A binder for this site on the single-stranded DNA binding protein, an Ssb-like OB fold domain, faced a chemical problem: acidic and basic side chains lay close together, and any polar group buried between the proteins needed compensation for the water it lost. All structures and binding outcomes here were computed, not measured.

The target sequence was: MLSEVLSLAKINELKIGMRNVSLRAKIVELPEPRSVKTKLGYKTQVATATVEDESGKIKLTLWGKQMQKIGEGDTVEIRGGYLTEFRGELQLNVAREGEIKAIR

The starting nanobody, the first baseline, was: QVQLVESGGGLVQAGGSLRLSCGASGTTFSINRMGWYRQASGKQRELVASIAIDGRIYYADSVKGRFTISRDNAKNTVYLQMNSLKPEDTAVYYCKADQFANDIWNTYWGQGTQVTVSS

Computed backbone of the complex, before any changes:
Amino acid sequence: MLSEVLSLAKINELKIGMRNVSLRAKIVELPEPRSVKTKLGYKTQVATATVEDESGKIKLTLWGKQMQKIGEGDTVEIRGGYLTEFRGELQLNVAREGEIKAIR
Amino acid sequence: QVQLVESGGGLVQAGGSLRLSCGASGTTFSINRMGWYRQASGKQRELVASIAIDGRIYYADSVKGRFTISRDNAKNTVYLQMNSLKPEDTAVYYCKADQFANDIWNTYWGQGTQVTVSS
């Protein structure tokens, strides 16, 4: 019962500014990561995936080690997601204290 | 530095079978995910099947039940057993490897091997 109170959100329920979102979705597209440099000079990699559940699709921004154990075609579970906007498009992100992992 | 070499392509009659292999060389690090993509003439490359180092497997709907992916982690080699082949399976098949080493995610592609299925 308590775990159901913290149930997974659906993509069509997501809005700008939401935090601590839990979501399960399939990675339907994961392009090759881009190399970028932070303002502090550290190099990292970023990819914008597309994920899908029964309610829709959303862009998911993944950084560095977040991509290590996931791939295109995986069903993933996200904890600690948060929503932002880029060029009028809703973006899902995984907080540093959050997690993304593949489910068998 | 990592090099992928595919083998096992060729010409086969519809209903037949082929087994593709792809070996990775030039690294002693584990490869996080290996997979097969295909590109038919005039079409975009599409994911066929992939297998992660922990054994998670993905198949495209068009090949489920006919194709089987497997890997030998000690040899960094991935295999694709293709059964019940159809003319629409005709394509260049590419091996892909994703590797996370030294905090860098690297993607490597093979040169491709032609699979032709005649009716």

Numbering ran sequentially along each chain, not by an antibody scheme.

The first variant carried Arg56Tyr in CDR2. The arginine had hydrogen-bonded to the target's Lys69 backbone, formed a salt bridge with Asp74 and rested against Ala102. The result was parity in predicted affinity, so the baseline stayed. Tyrosine lay against target Arg104 instead, suggesting that the arginine's polar contacts were replaceable.

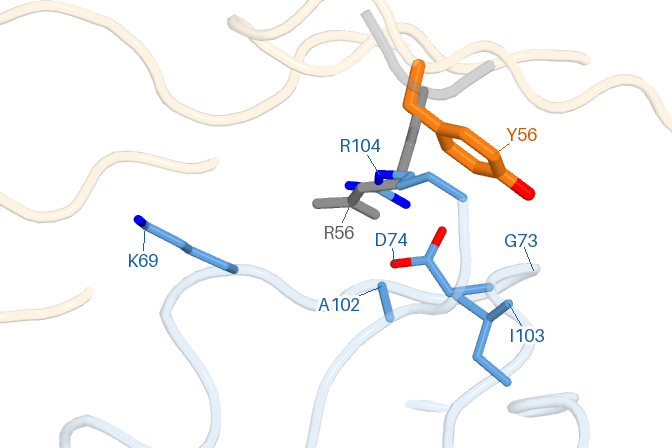
Arg56Tyr near target Lys69, Asp74 and Arg104, with the old side chain gray, the new orange and target residues blue. Only one of the repeated predictions is pictured each time, with dashes for its possible hydrogen bonds; some don't hold up in repeat predictions, and the text doesn't count them.

Asn32Tyr in CDR1 came with Phe100Glu and Trp105Leu in CDR3. On the target, the asparagine had bonded to the Gln68 backbone, the phenylalanine had touched Lys65 and Gln68, and the tryptophan had met Pro33 while making a backbone hydrogen bond to Gln45. In simulations, this variant was predicted to bind far less favorably than the baseline. No reliable placement emerged; losing aromatic packing was one possible cause.

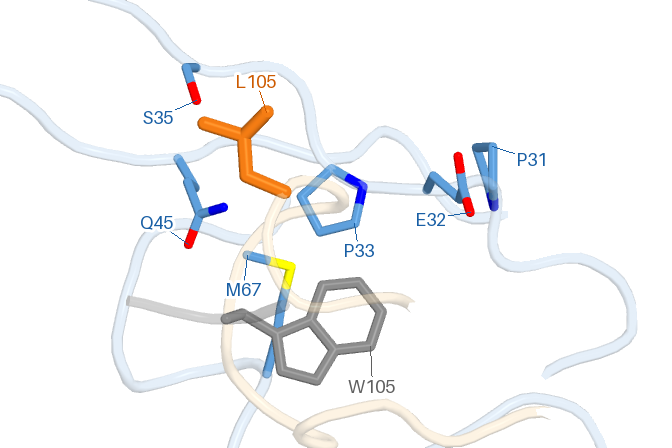
Trp105Leu, overlaid on the earlier complex, near target Pro33 and Gln45.

Tyr58Ser removed a CDR2 ring that had rested on target Gly73. With this edit, the binder was predicted to bind about equally well, and tyrosine stayed. Serine still touched target Gly73 and hydrogen-bonded to its backbone and to Asp74, perhaps compensating for the ring.

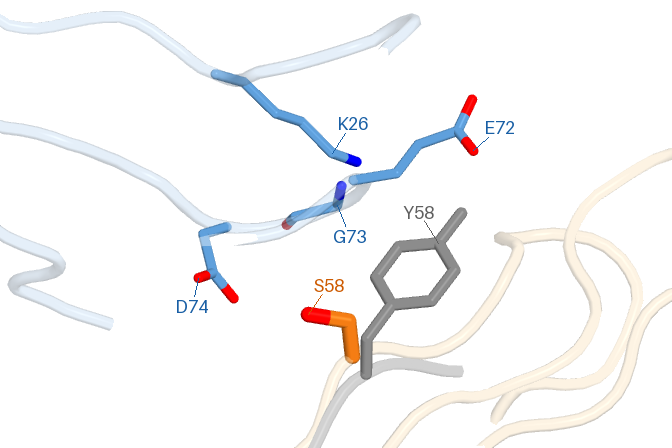
Tyr58Ser beside target Gly73 and Asp74.

Tyr58Gly took away the same ring on target Gly73, leaving no side chain. Modelled binding moved downward. Glycine held no lasting contact, which suggested that this position needed either packing or hydrogen bonds.

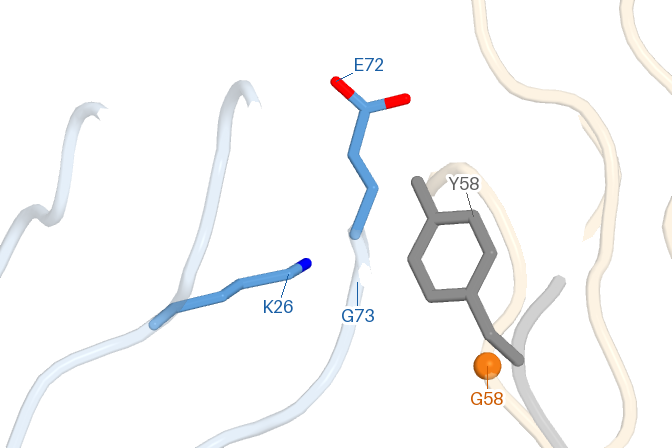
Tyr58Gly beside target Glu72 and Gly73.

Ser50Lys changed a CDR2 residue that had grazed target Glu72, while Phe100Pro removed the ring against target Lys65 and Gln68. A large loss of predicted affinity followed, without a dependable complex. Proline may have distorted CDR3, or lysine may have crowded the interface.

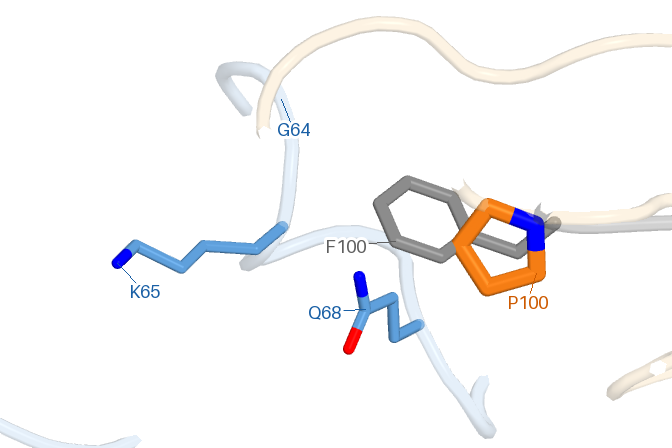
Phe100Pro near target Lys65 and Gln68.

Arg56Glu reversed the charge paired with target Asp74, and Phe100Tyr added a hydroxyl to the ring on target Lys65 and Gln68. The modelled variant bound far less favorably, and its placement was uncertain. Since tyrosine had been tolerated at binder position 56, repulsion from Asp74 was plausible, although the hydroxyl could also have contributed.

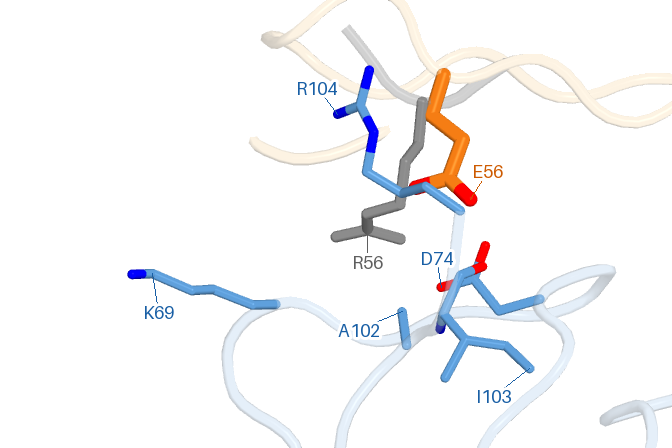
Arg56Glu near target Lys69 and Asp74.

Arg56Gly and Tyr58Asn together replaced the arginine on target Lys69, Asp74 and Ala102 and the ring on Gly73. With both made, the binder was expected to bind better, and this became the baseline. Gly56 only brushed target Arg104, while Asn58 touched target Gly73 and hydrogen-bonded to Asp74 and the Glu72 backbone. A compact amide seemed suited to these oxygen atoms, though neither edit was tested alone. The gain came despite binder Arg33 approaching the similarly charged target Arg104.

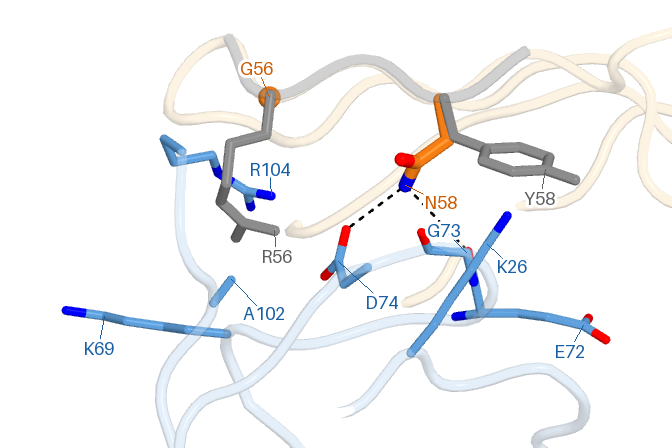
Arg56Gly and Tyr58Asn near target Glu72, Gly73, Asp74 and Arg104.

Asp54Ser replaced the CDR2 salt-bridge partner of target Arg104, and Asn58Tyr replaced the amide bonded to target Glu72 and Asp74. Per the model, binding moved neither up nor down appreciably, and neither edit was kept. The binder shifted: Ser54 bonded to target Asp74, Tyr58 met target Glu72, and binder Arg33 lost its salt bridge. New hydrogen bonds from binder Ser50 and Gly56 may have helped offset the losses.

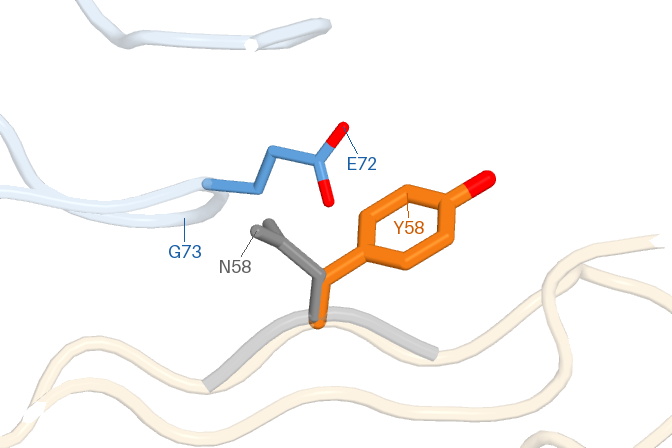
Asn58Tyr near target Glu72 and Gly73, with the old binder overlaid on the new placement.

Ser50Arg and Asp54Gln altered a light contact with target Glu72 and the salt bridge to Arg104. Predicted affinity showed a large loss. The binder docked differently, with Arg50 engaging target Leu30 and Glu32, and Gln54 against target Lys69. A new salt bridge to Glu32 apparently could not replace the original arrangement.

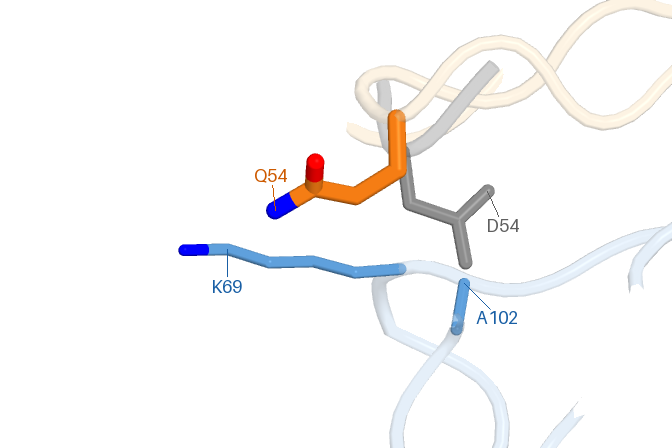
Asp54Gln near target Lys69 and Ala102, with the old binder overlaid on the new placement.

Asp54Trp, Phe100Trp and Trp105Tyr changed the partners of target Arg104, of Lys65 and Gln68, and of Pro33, Gln45, Met67 and Gln68, respectively. In simulations, the variant was predicted to bind far less favorably than the baseline. With no trustworthy complex, contacts could not explain why.

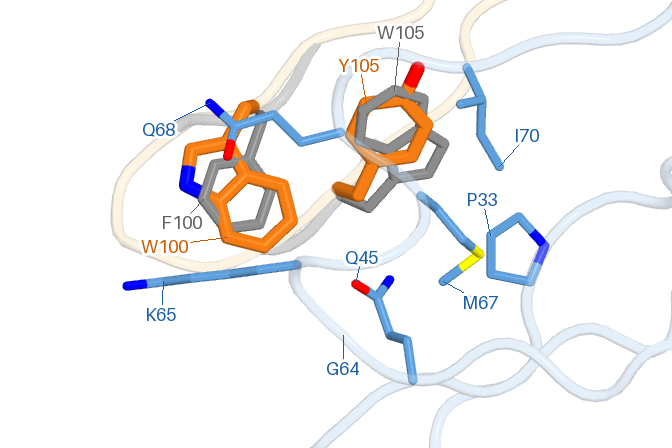
Trp105Tyr and Phe100Trp, overlaid on the earlier complex, near target Pro33, Lys65 and Gln68.

Gly56Leu added bulk where glycine had skimmed target Arg104, and Asp103Gly removed a CDR3 salt bridge to target Lys65. So edited, the binder was predicted to bind about equally well, and the baseline stood. Leucine leaned on target Arg104 and glycine scarcely reached Gln45. Either the bridge mattered little or the added packing masked its loss.

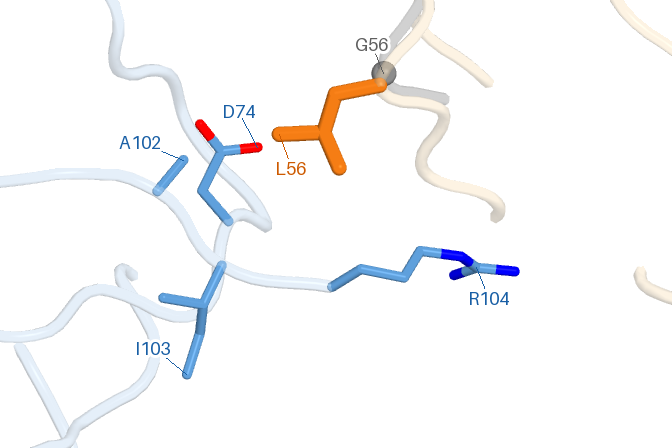
Gly56Leu near target Asp74 and Arg104.

Asn32Arg replaced a residue now only grazing target Gln68, and Asp54Glu lengthened the acid paired with target Arg104. Computed binding moved downward. The arginine made faint contact with target Gln68 and Lys69, and the glutamate with Lys69, so the salt bridge seemed to have been lost for little return.

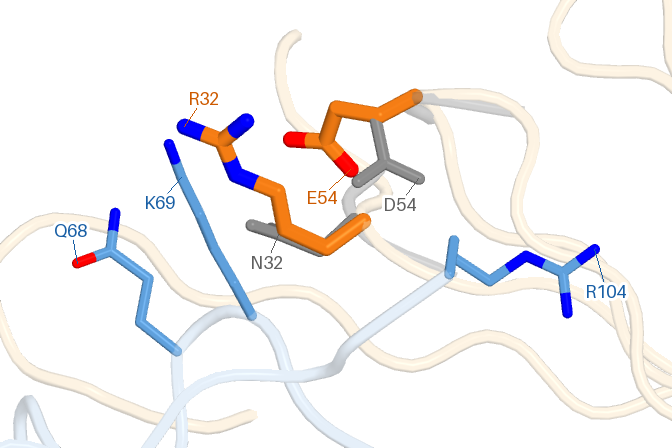
Asn32Arg and Asp54Glu near target Gln68, Lys69 and Arg104.

Asp54Met and Gly56Gln replaced the acid paired with target Arg104 and the glycine that brushed it. The outcome was a large loss of predicted affinity, with no credible docking. Removing the charge while enlarging both residues may have spoiled the fit of CDR2.

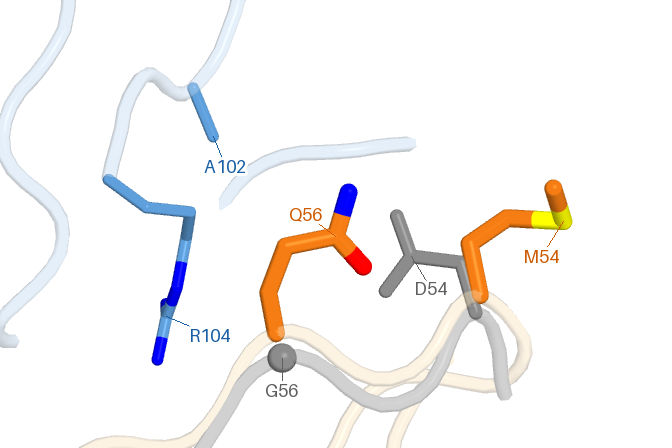
Asp54Met and Gly56Gln near target Ala102 and Arg104.

Ile104Phe, Trp105Ile and Thr107Asn reworked CDR3. On the target, the isoleucine had just reached Gln45, the tryptophan had engaged Pro33, Gln45, Met67 and Gln68, and the threonine had touched Glu32. The variant was predicted to bind more favorably and became the baseline. Phe104 spread across the target strand at Lys43, Thr44 and Gln45. Ile105 retained target Met67 and the backbone bond to Gln45, and Asn107 still met target Glu32. Polar residues offer carbon surfaces too, so the ring plausibly helped, although its effect was not isolated.

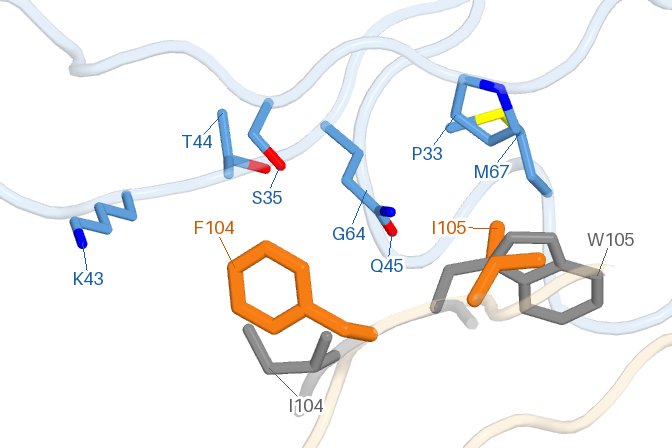
Ile104Phe and Trp105Ile near target Lys43, Thr44, Gln45 and Met67.

Phe100Leu exchanged the ring on target Gln68 for a branched aliphatic side chain. With this edit, predicted binding was about equally good, and phenylalanine stayed. Leucine also rested on Gln68, suggesting that nonpolar packing mattered more here than aromaticity.

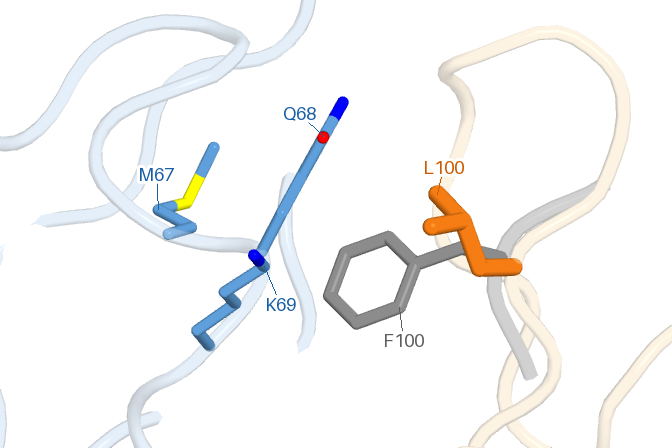
Phe100Leu beside target Met67, Gln68 and Lys69.

Asn58Leu replaced the amide touching target Gly73 and bonded to Asp74, while Phe104Trp enlarged the ring on target Lys43 through Gln45. Modelled binding fell below the baseline. Leucine touched target Gly73 and Asp74 without a hydrogen bond, tryptophan added target Ser35, and framework Leu47 left target Glu72. Covering a carboxylate with hydrocarbon may have outweighed the extra packing.

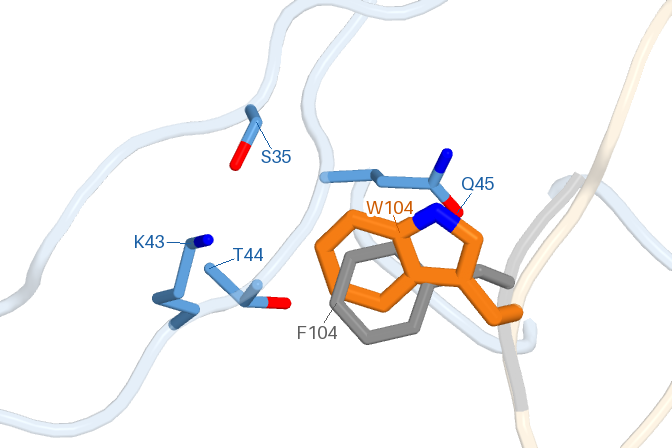
Phe104Trp near target Ser35, Lys43, Thr44 and Gln45.

Ile105Met changed the residue touching target Met67 and backbone-bonded to Gln45. It gave a gain in predicted affinity and was carried forward. Methionine kept those contacts and also reached target Pro33 and Gln68, although framework Trp109 lost its hydrogen bond to target Glu32. The longer, flexible chain probably fitted this surface more closely.

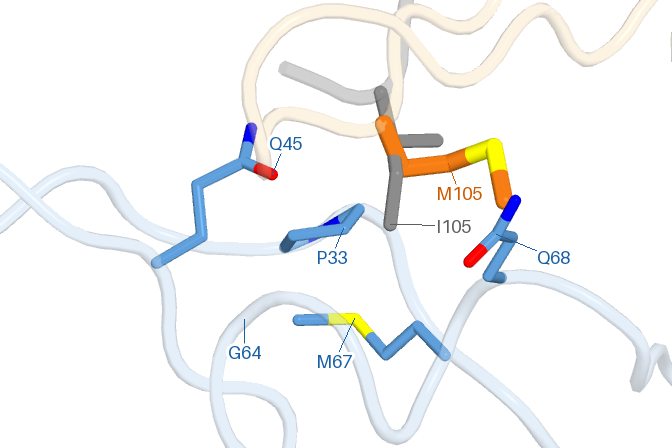
Ile105Met among target Pro33, Gln45, Met67 and Gln68.

Arg33Tyr replaced the CDR1 arginine that lay on target Gly71 and paired with Asp74, close to the positive Arg104. With this edit, the binder was expected to bind far worse. It shifted, and tyrosine packed broadly while hydrogen-bonding to target Asp74, Arg104 and the Lys69 and Gly71 backbones. These contacts did not explain the drop; the lost charge pairing or the shift may have been responsible.

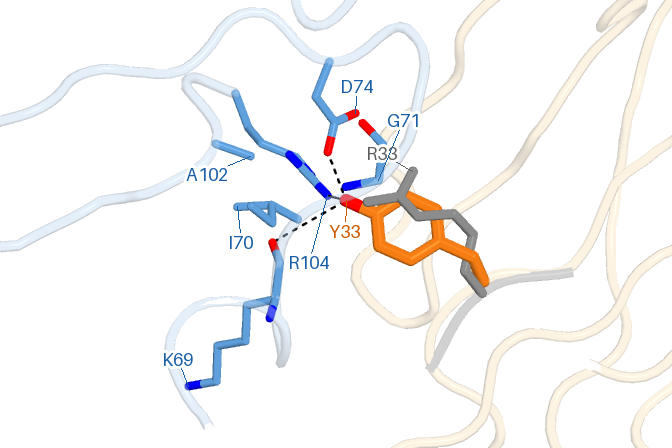
Arg33Tyr near target Lys69, Gly71, Asp74 and Arg104.

Asp54Glu, now alone, lengthened the partner of target Arg104. Per the model, binding moved downward. The binder shifted and glutamate paired with target Lys69 instead, suggesting that reach mattered even when charge was conserved.

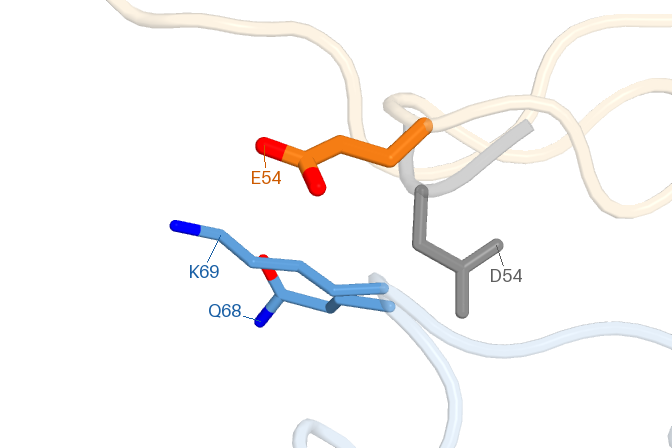
Asp54Glu near target Gln68 and Lys69, with the old binder overlaid on the new placement.

The best design carried Arg56Gly, Tyr58Asn, Ile104Phe, Trp105Met and Thr107Asn, and was predicted to bind far better than the start.

Its sequence was: QVQLVESGGGLVQAGGSLRLSCGASGTTFSINRMGWYRQASGKQRELVASIAIDGGINYADSVKGRFTISRDNAKNTVYLQMNSLKPEDTAVYYCKADQFANDFMNNYWGQGTQVTVSS

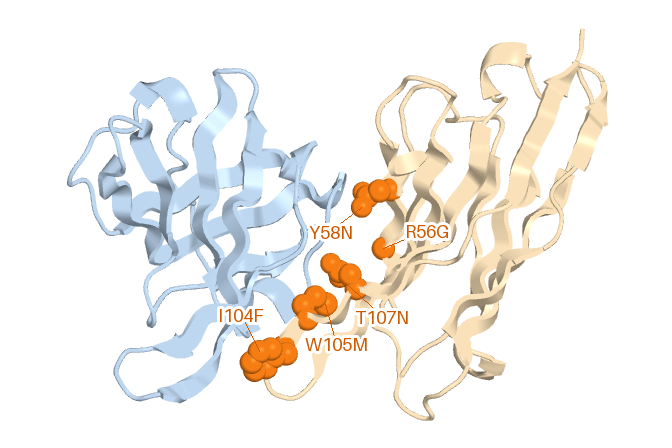
The final complex, with the target pale blue, the binder pale orange and side chains differing from the start as orange spheres.

Overall, the predictions favored well-placed polar groups in CDR1 and CDR2: Arg33 paired with target Asp74, the short acid Asp54 with target Arg104, and a compact hydrogen-bonding residue at 58 beside target Gly73 and Asp74. Binder position 56 was more permissive, with glycine retained. Framework Tyr37 and Leu47 met target Glu72, and binder Asn32 bonded to the target's Gln68 backbone. In CDR3 the predictions favored nonpolar packing: phenylalanine or leucine at 100 against target Gln68, phenylalanine at 104 along the target strand, and methionine at 105 across target Pro33, Met67 and Gln68. They disfavored tyrosine at 33, glutamate at 54 and glycine at 58, as well as combinations containing long basic residues at 50, an acid at 56, or proline or glutamate at 100. Additional contacts alone did not assure better predicted binding, particularly when they displaced an existing charge pair.